Swapping side chains on a minibinder for phosphoribosyl-ATP pyrophosphatase

The target is phosphoribosyl-ATP pyrophosphatase from Chloroflexota.

Target sequence: MAEVLDQLFATIESRKTNAPAESYTAKLYAAGENEIVKKIGEEAIEVTVAAKGQGDARVVSEMADLIYHAMVLLAARGIAWSAVEEELARRVK

Starting minibinder: MSRYERIRERILEIAREYGSEYLPYALMYFGLSLVLINKPDGEATEEEEEEAVEDAREFIKRLASR

A model of the two together, with the target as the first chain:
């Protein structure tokens, strides 16, 4: 089940309008789309670095960071996480 | 020395400082920064390019400290 991904995305979305003080996600929204996209690129590079010799735990950690920032971009653009799931479902078949 | 040659030397300095294995990552990060900085007219200023170099350096510094 992708329950944790749905919960994570809902939390990310909520940070757009009802964020605690010092929320990292709220700071990303305030910084703007270019910063969010830069973080996606940065985390993609980090996954590559991890895969080349930092061990499986680091790969998992950096992959999670990549997914998180990708979700922030979707939320910033008003794109539902389900839109990505639907696209992936088409490719499975 | 052209602007391109000065930037190239700055990126190579990062690799000399932290290790030649980091050169590809410095180049990747610099390119990422330029793509995101570029304006509708397609030109980054010299100041923006310098910021991209420093961002790449800080990124490599973090990688090397692990």
């Amino acid at each position: 089940m992708a329950e944790v991904l749905d919960q994570l995305f809902a939390t990310i979305e909520s940070r757009k309008t009802n964020a605690p003080a010092e929320s990292y996600t709220a700071k990303l929204y305030a910084a703007g789309e270019n910063e969010i996209v830069k973080k996606i690129g940065e985390e993609a590079i980090e996954v590559t670095v991890a895969a080349k010799g930092q061990g499986d735990a680091r790969v998992v950690s950096e992959m999670a960071d990549l997914i998180y920032h990708a979700m922030v971009l979707l939320a910033a653009r008003g794109i539902a996480w389900s839109a990505v799931e639907e696209e992936l479902a088409r490719r499975v078949k | 020395m052209s602007r391109y040659e000065r930037i190239r030397e700055r990126i190579l300095e990062i690799a000399r400082e932290y290790g030649s294995e980091y050169l590809p990552y410095a180049l990747m990060y610099f390119g990422l920064s330029l793509v995101l900085i570029n304006k509708p007219d397609g030109e980054a200023t010299e100041e923006e390019e310098e910021e991209a170099v420093e961002d790449a350096r800080e990124f490599i510094k973090r990688l090397a400290s692990r």

Every structure and binding outcome described here comes from computational prediction rather than measurement.

1. Q: What happens when the binder's Ala44 goes to Val and its Arg66 to Gln? A: The pair is predicted to be neutral, so the starting design remains the running best. Position 44 lies in a loop and has no lasting contact with the target in either form. At the binder's tail, Arg66 forms a salt bridge with target Glu46 but sits near the like-charged Arg58, whereas Gln only grazes target Glu46 and Gln54. Losing an attraction and a repulsion together may roughly cancel out.

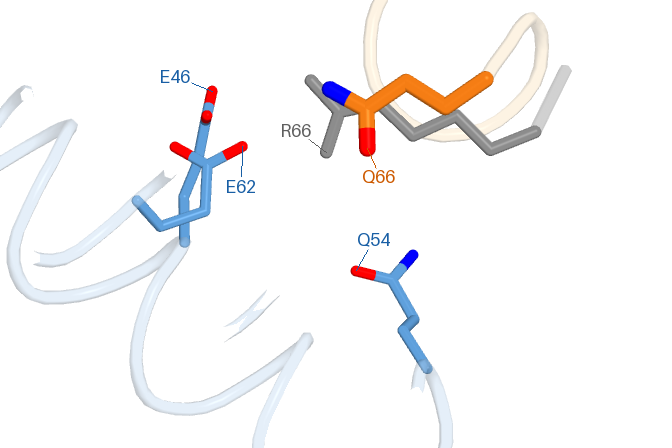
Binder Arg66 to Gln beside target Glu46, Gln54 and Glu62, with the old side chain in gray, the new one in orange and the target's residues in blue. These views use one predicted model apiece and draw its polar contacts as dashes; only those that persist from model to model count as bonds in the text.

2. Q: How does Phe59 to Met, in the binder's third helix, fare? A: Computed binding goes down. The Phe ring rests against target Glu42, Ile45 and Glu46, while the Met mutant cannot be placed reliably on the target. Both side chains are hydrophobic, so the broad, rigid ring probably covers this patch in a way that a flexible chain cannot.

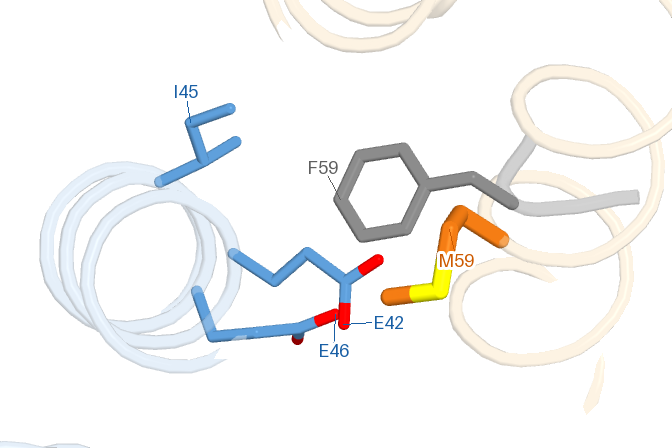
Binder Phe59 to Met, with target Glu42, Ile45 and Glu46.

3. Q: What about Leu23 to Glu, in the binder's second helix? A: The swap is predicted to be highly advantageous, and this mutant becomes the running best. Neither Leu nor Glu keeps up a contact with the target. Elsewhere, binder Tyr29 stops leaning on target Lys38 and Ile45, and binder Arg62 comes near the like-charged target Lys39. These shifts do not explain the gain.

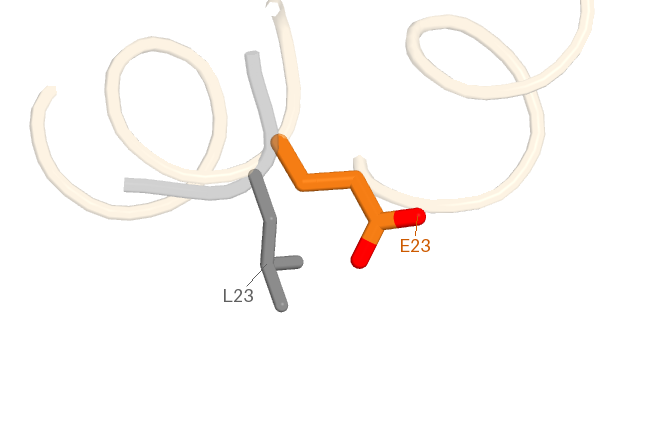
Binder Leu23 to Glu, with no target residue near enough to draw.

4. Q: With Glu23 carried forward, what comes of swapping binder Tyr25 to Leu and Asp55 to Leu? A: The modelled interaction gets much weaker. In the second helix, Tyr25 lies against target Val49, while the smaller Leu just brushes target Ile45 and Val49. In the third helix, Leu55 still touches target Lys38 but cannot form the salt bridge that Asp makes with it. Binder Leu36 also loses touch with target Val37. Looser packing and the missing charge pair could both contribute, and this mutant cannot separate them.

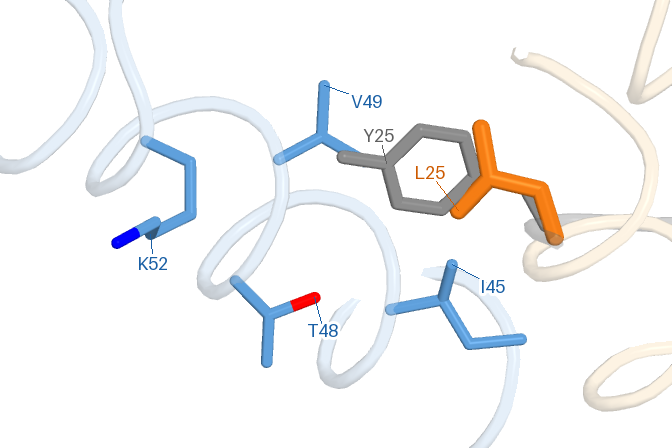
Binder Tyr25 to Leu, with target Ile45, Thr48, Val49 and Lys52.

5. Q: What does Leu36 to Phe do in the binder's second helix? A: It is predicted to be severely damaging. Leu36 nestles against target Val37 and Lys38 and has a backbone hydrogen bond with target Asn34. With Phe, no dependable bound arrangement emerges, which suggests that an aromatic ring is the wrong size or shape for this spot.

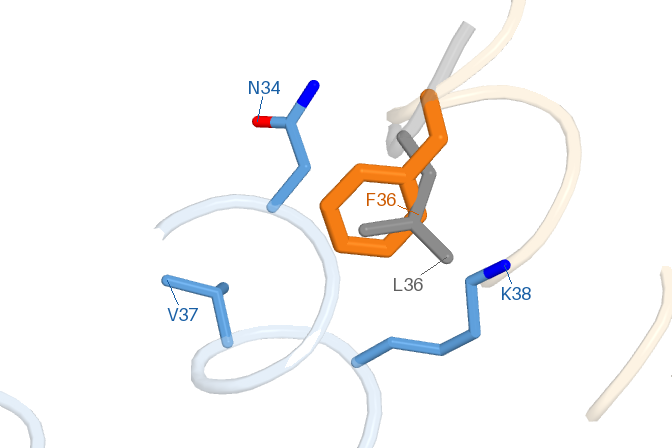
Binder Leu36 to Phe, with target Asn34, Val37 and Lys38.

6. Q: And binder Leu34 to Arg, on the same helix? A: This swap is predicted to be tolerated, with too little change to replace the running best. Neither side chain engages the target consistently, which may be why trading a hydrophobic residue for a long, charged one matters so little.

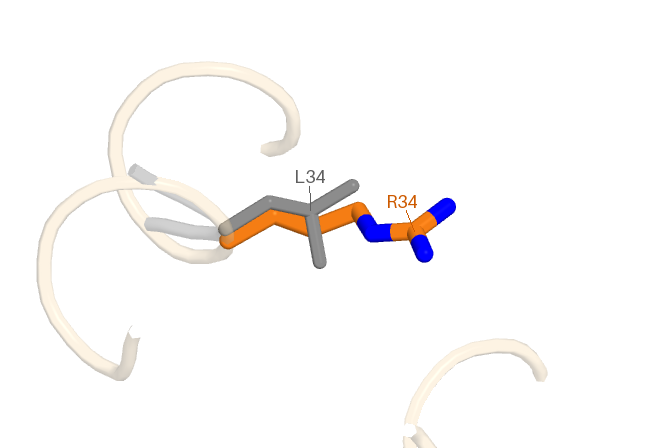
Binder Leu34 to Arg, with no target residue within drawing range.

7. Q: How does the binder respond to Leu36 to Val? A: Computed binding goes down sharply. Val still meets target Lys38, but the packing against target Val37 and the backbone hydrogen bond with target Asn34 are gone. Val is shorter than Leu and branches closer to the backbone. Taken with the Phe mutant, this implies that the site needs Leu's particular reach and shape as well as its hydrophobicity.

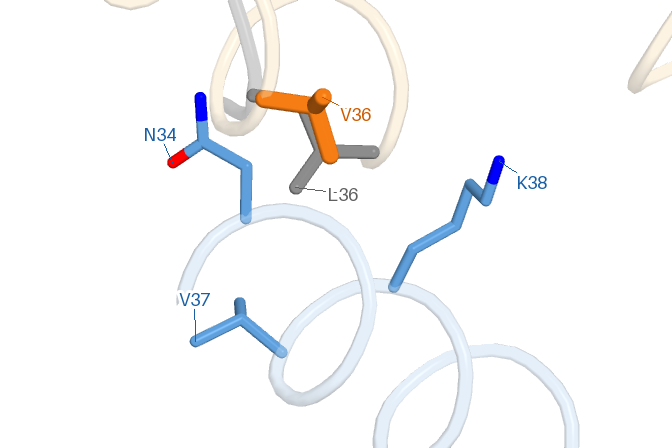
Binder Leu36 to Val, alongside target Asn34, Val37 and Lys38.

8. Q: What is the effect of Leu32 to Ile in the binder's second helix? A: The mutant scores about level with the running best, so Leu stays. Leu32 sits over target Gly41, whose lack of a side chain lets the binder come close. Ile keeps that contact and also reaches target Lys38 and Ile45, but binder Leu36 loses its backbone hydrogen bond with target Asn34. The gain and the loss may offset each other.

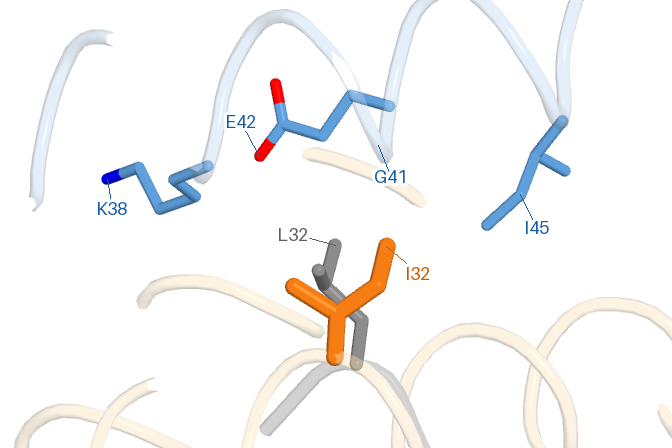
Binder Leu32 to Ile, with target Lys38, Gly41, Glu42 and Ile45.

9. Q: What if binder Tyr29 to Phe is paired with Arg62 to Tyr? A: The combination is predicted to be strongly deleterious. In the second helix, Phe29 still rests on target Glu42 but has no hydroxyl to hydrogen bond with it. In the third helix, Tyr62 lies against target Glu46, giving up Arg's salt bridges to target Glu42 and Glu46 along with its unfavorable closeness to target Lys39. Depriving these glutamates of polar partners is a plausible cause, though neither swap can be singled out.

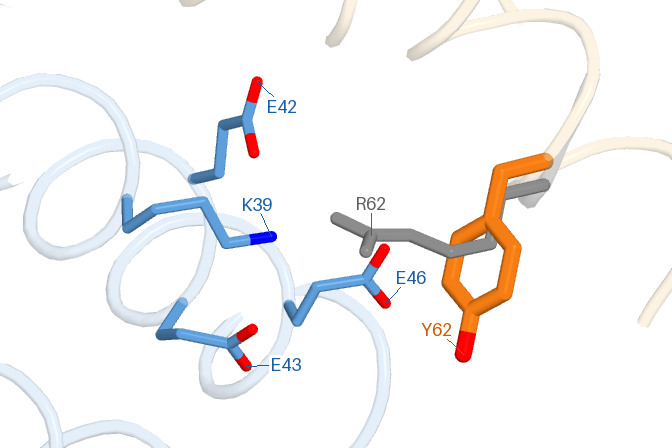
Binder Arg62 to Tyr, with target Lys39, Glu42, Glu43 and Glu46.

10. Q: Where does binder Leu32 to Phe land? A: It scores far below the running best. Leu fits against target Gly41, whereas the Phe mutant has no trustworthy placement on the target. Since Ile is tolerated here, the space over the glycine seems to suit a medium aliphatic side chain and to be too tight for a ring.

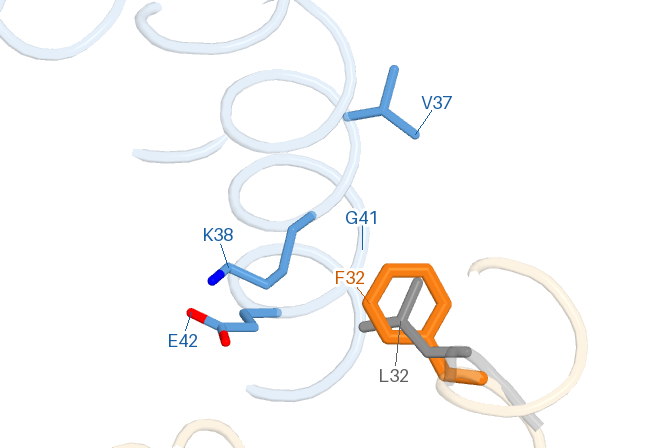
Binder Leu32 to Phe, with target Val37, Lys38, Gly41 and Glu42.

11. Q: What follows from binder Tyr29 to Asn? A: The modelled interaction becomes far weaker. Tyr29 both presses against target Glu42 and hydrogen bonds to it, and with Asn the binder's position turns uncertain. Asn can donate hydrogen bonds too, but it is probably too short to stand in for a hydroxyl held out on a ring.

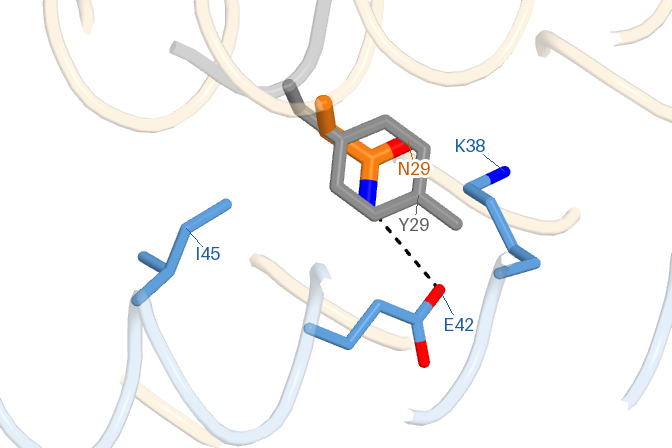
Binder Tyr29 to Asn, with target Lys38, Glu42 and Ile45.

12. Q: How do binder Leu36 to Glu and Arg66 to Gln do together? A: Computed binding drops steeply. In the running best, Leu36 meets target Asn34, Val37 and Lys38, and Arg66 forms salt bridges with target Glu46 and Glu62. The mutant's complex is too uncertain for new contacts to be read. Putting a charge against the hydrophobic target Val37 is the likelier culprit, given the other results at position 36, but Glu is not tested alone.

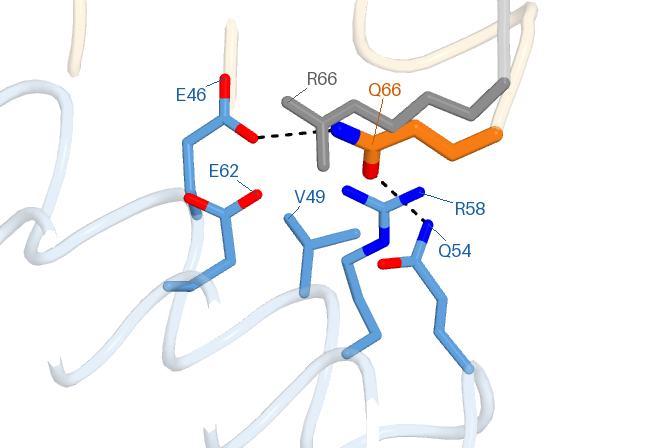
Binder Arg66 to Gln, with target Glu46, Val49, Gln54, Arg58 and Glu62.

13. Q: What does binder Leu34 to Tyr bring? A: The swap is predicted to be very damaging. Leu34 has no regular contact with the target and Arg is tolerated in its place, yet the Tyr mutant finds no convincing way to sit on the target. The contacts offer no explanation.

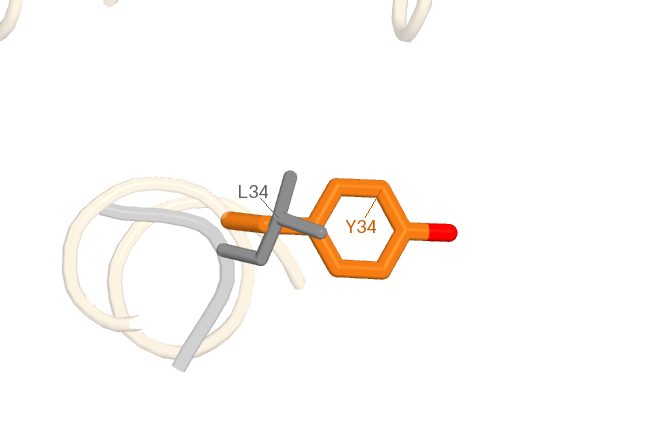
Binder Leu34 to Tyr, with the mutant laid onto the earlier design's pose and no target residue close enough to show.

14. Q: What happens with binder Arg62 to His plus Arg66 to Gln? A: Computed binding goes up, and both swaps join Glu23 in the running best. Arg62 gives up salt bridges to target Glu42 and Glu46, and Arg66 those to target Glu46 and Glu62. In their place, His62 hydrogen bonds to target Glu46, and Gln66 to target Glu46 and Gln54. The arginines also sit near target Lys39 and Arg58, so largely uncharged partners may satisfy Glu46 while avoiding that repulsion. The credit belongs to the pair, since neither swap is tested alone.

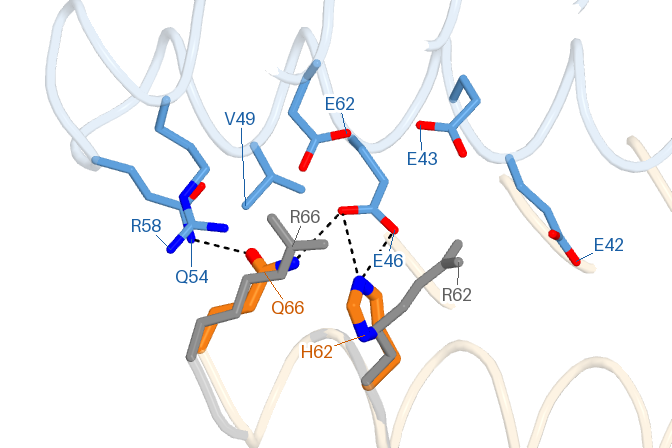
Binder Arg62 to His and Arg66 to Gln, with target Glu42, Glu43, Glu46, Val49, Gln54, Arg58 and Glu62.

15. Q: How does Leu63 to Val, in the binder's third helix, compare? A: It scores below the new running best. Leu63 spans target Glu46 and Val49, while Val reaches only Val49. Binder Gln66 also loses its hydrogen bonds to target Glu46 and Gln54, so the longer Leu may help hold the binder's tail in position.

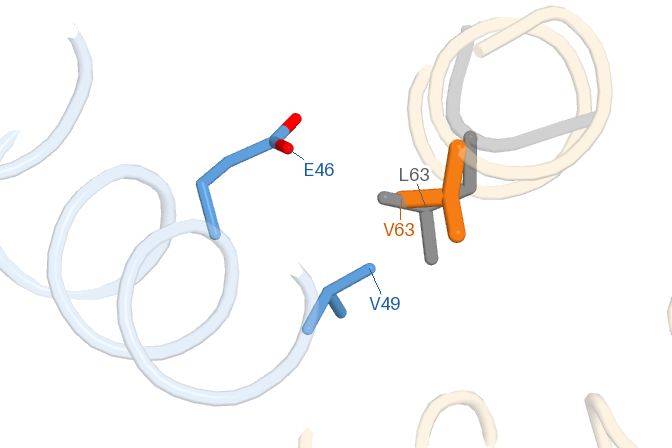
Binder Leu63 to Val, with target Glu46 and Val49.

16. Q: What comes of binder Leu36 to Ile with Phe59 to His? A: This pair is predicted to be highly deleterious. Leu36 normally covers target Asn34, Val37 and Lys38, and Phe59 covers target Glu42, Ile45 and Glu46, but the mutant yields no reliable complex. Ile moves the side chain's branch point and His brings a smaller, more polar ring, so either could disturb the fit.

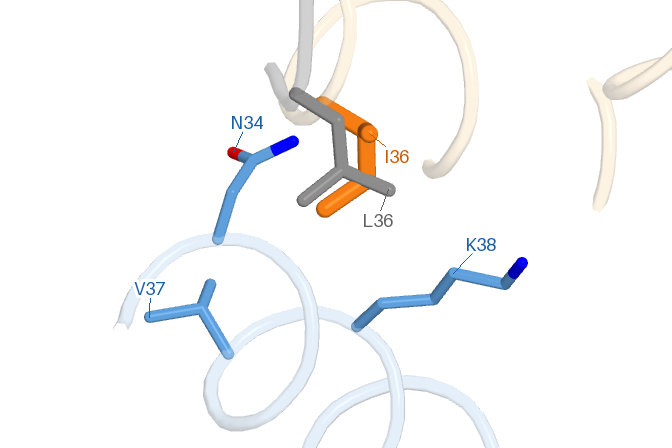
Binder Leu36 to Ile, with target Asn34, Val37 and Lys38.

17. Q: And binder Tyr29 to Glu combined with Leu36 to Ile? A: The modelled interaction weakens greatly. Glu29 gains a salt bridge to target Lys38, but it sets a negative charge against target Glu42, where Tyr offers a hydrogen bond. Ile36 still touches target Asn34 and Val37, while losing target Lys38 and the backbone hydrogen bond. Binder Leu32 picks up contact with target Lys38 and Glu42, and binder Asp55 stops packing against that lysine. Charge repulsion and the altered fit at position 36 may share the blame.

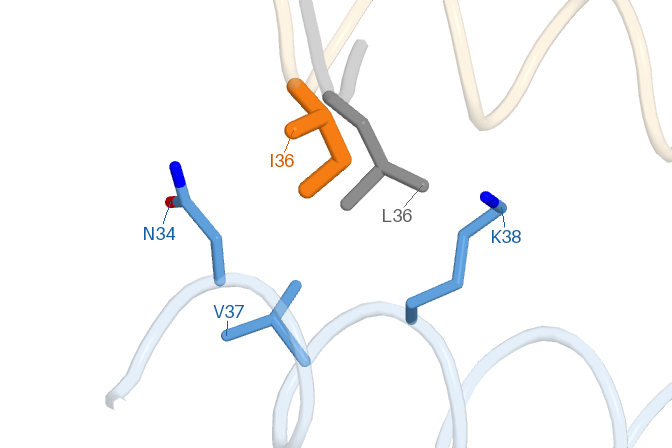
Binder Leu36 to Ile, shown next to target Asn34, Val37 and Lys38.

The best design overall is mutant 14, which carries Leu23 to Glu, Arg62 to His and Arg66 to Gln. Its predicted binding is far better than the starting design's, and its interface is modelled with confidence.

Final sequence: MSRYERIRERILEIAREYGSEYEPYALMYFGLSLVLINKPDGEATEEEEEEAVEDAREFIKHLASQ

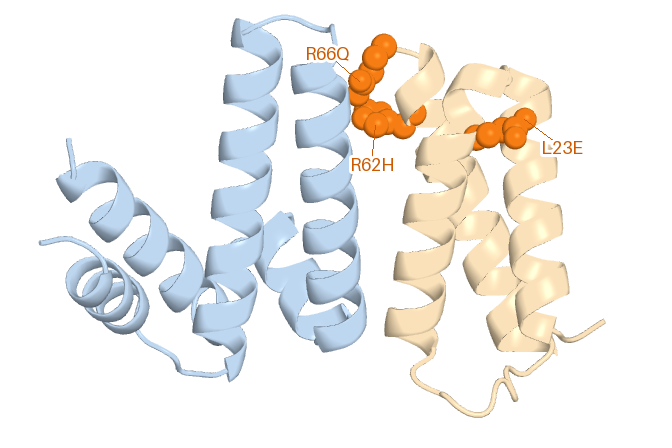
The whole final complex, with the target in pale blue, the binder in pale orange and the side chains that differ from the start as orange spheres.

The predictions favor a binder whose second and third helices lay closely fitted side chains along the target's helix from Asn34 to Val49. They prefer Leu at binder position 36 against target Asn34, Val37 and Lys38, and Leu or Ile at 32 over target Gly41. Further along, they prefer Phe at 59 across target Glu42, Ile45 and Glu46, and Leu at 63 on target Glu46 and Val49. Binder Tyr25 on target Val49, Met28 on target Ile45 and Asp55 paired with target Lys38 round out this surface, though none is tested alone.

For the target's acidic residues, the predictions favor uncharged hydrogen bond donors: binder Tyr29 for Glu42, and binder His62 together with Gln66 for Glu46. They also strongly favor Glu at binder position 23, although it makes no lasting target contact. They argue against Phe at binder position 32 or 36, Val at 36 or 63, Met at 59, Asn at 29 and Tyr at 34, and probably against a negative charge facing target Glu42.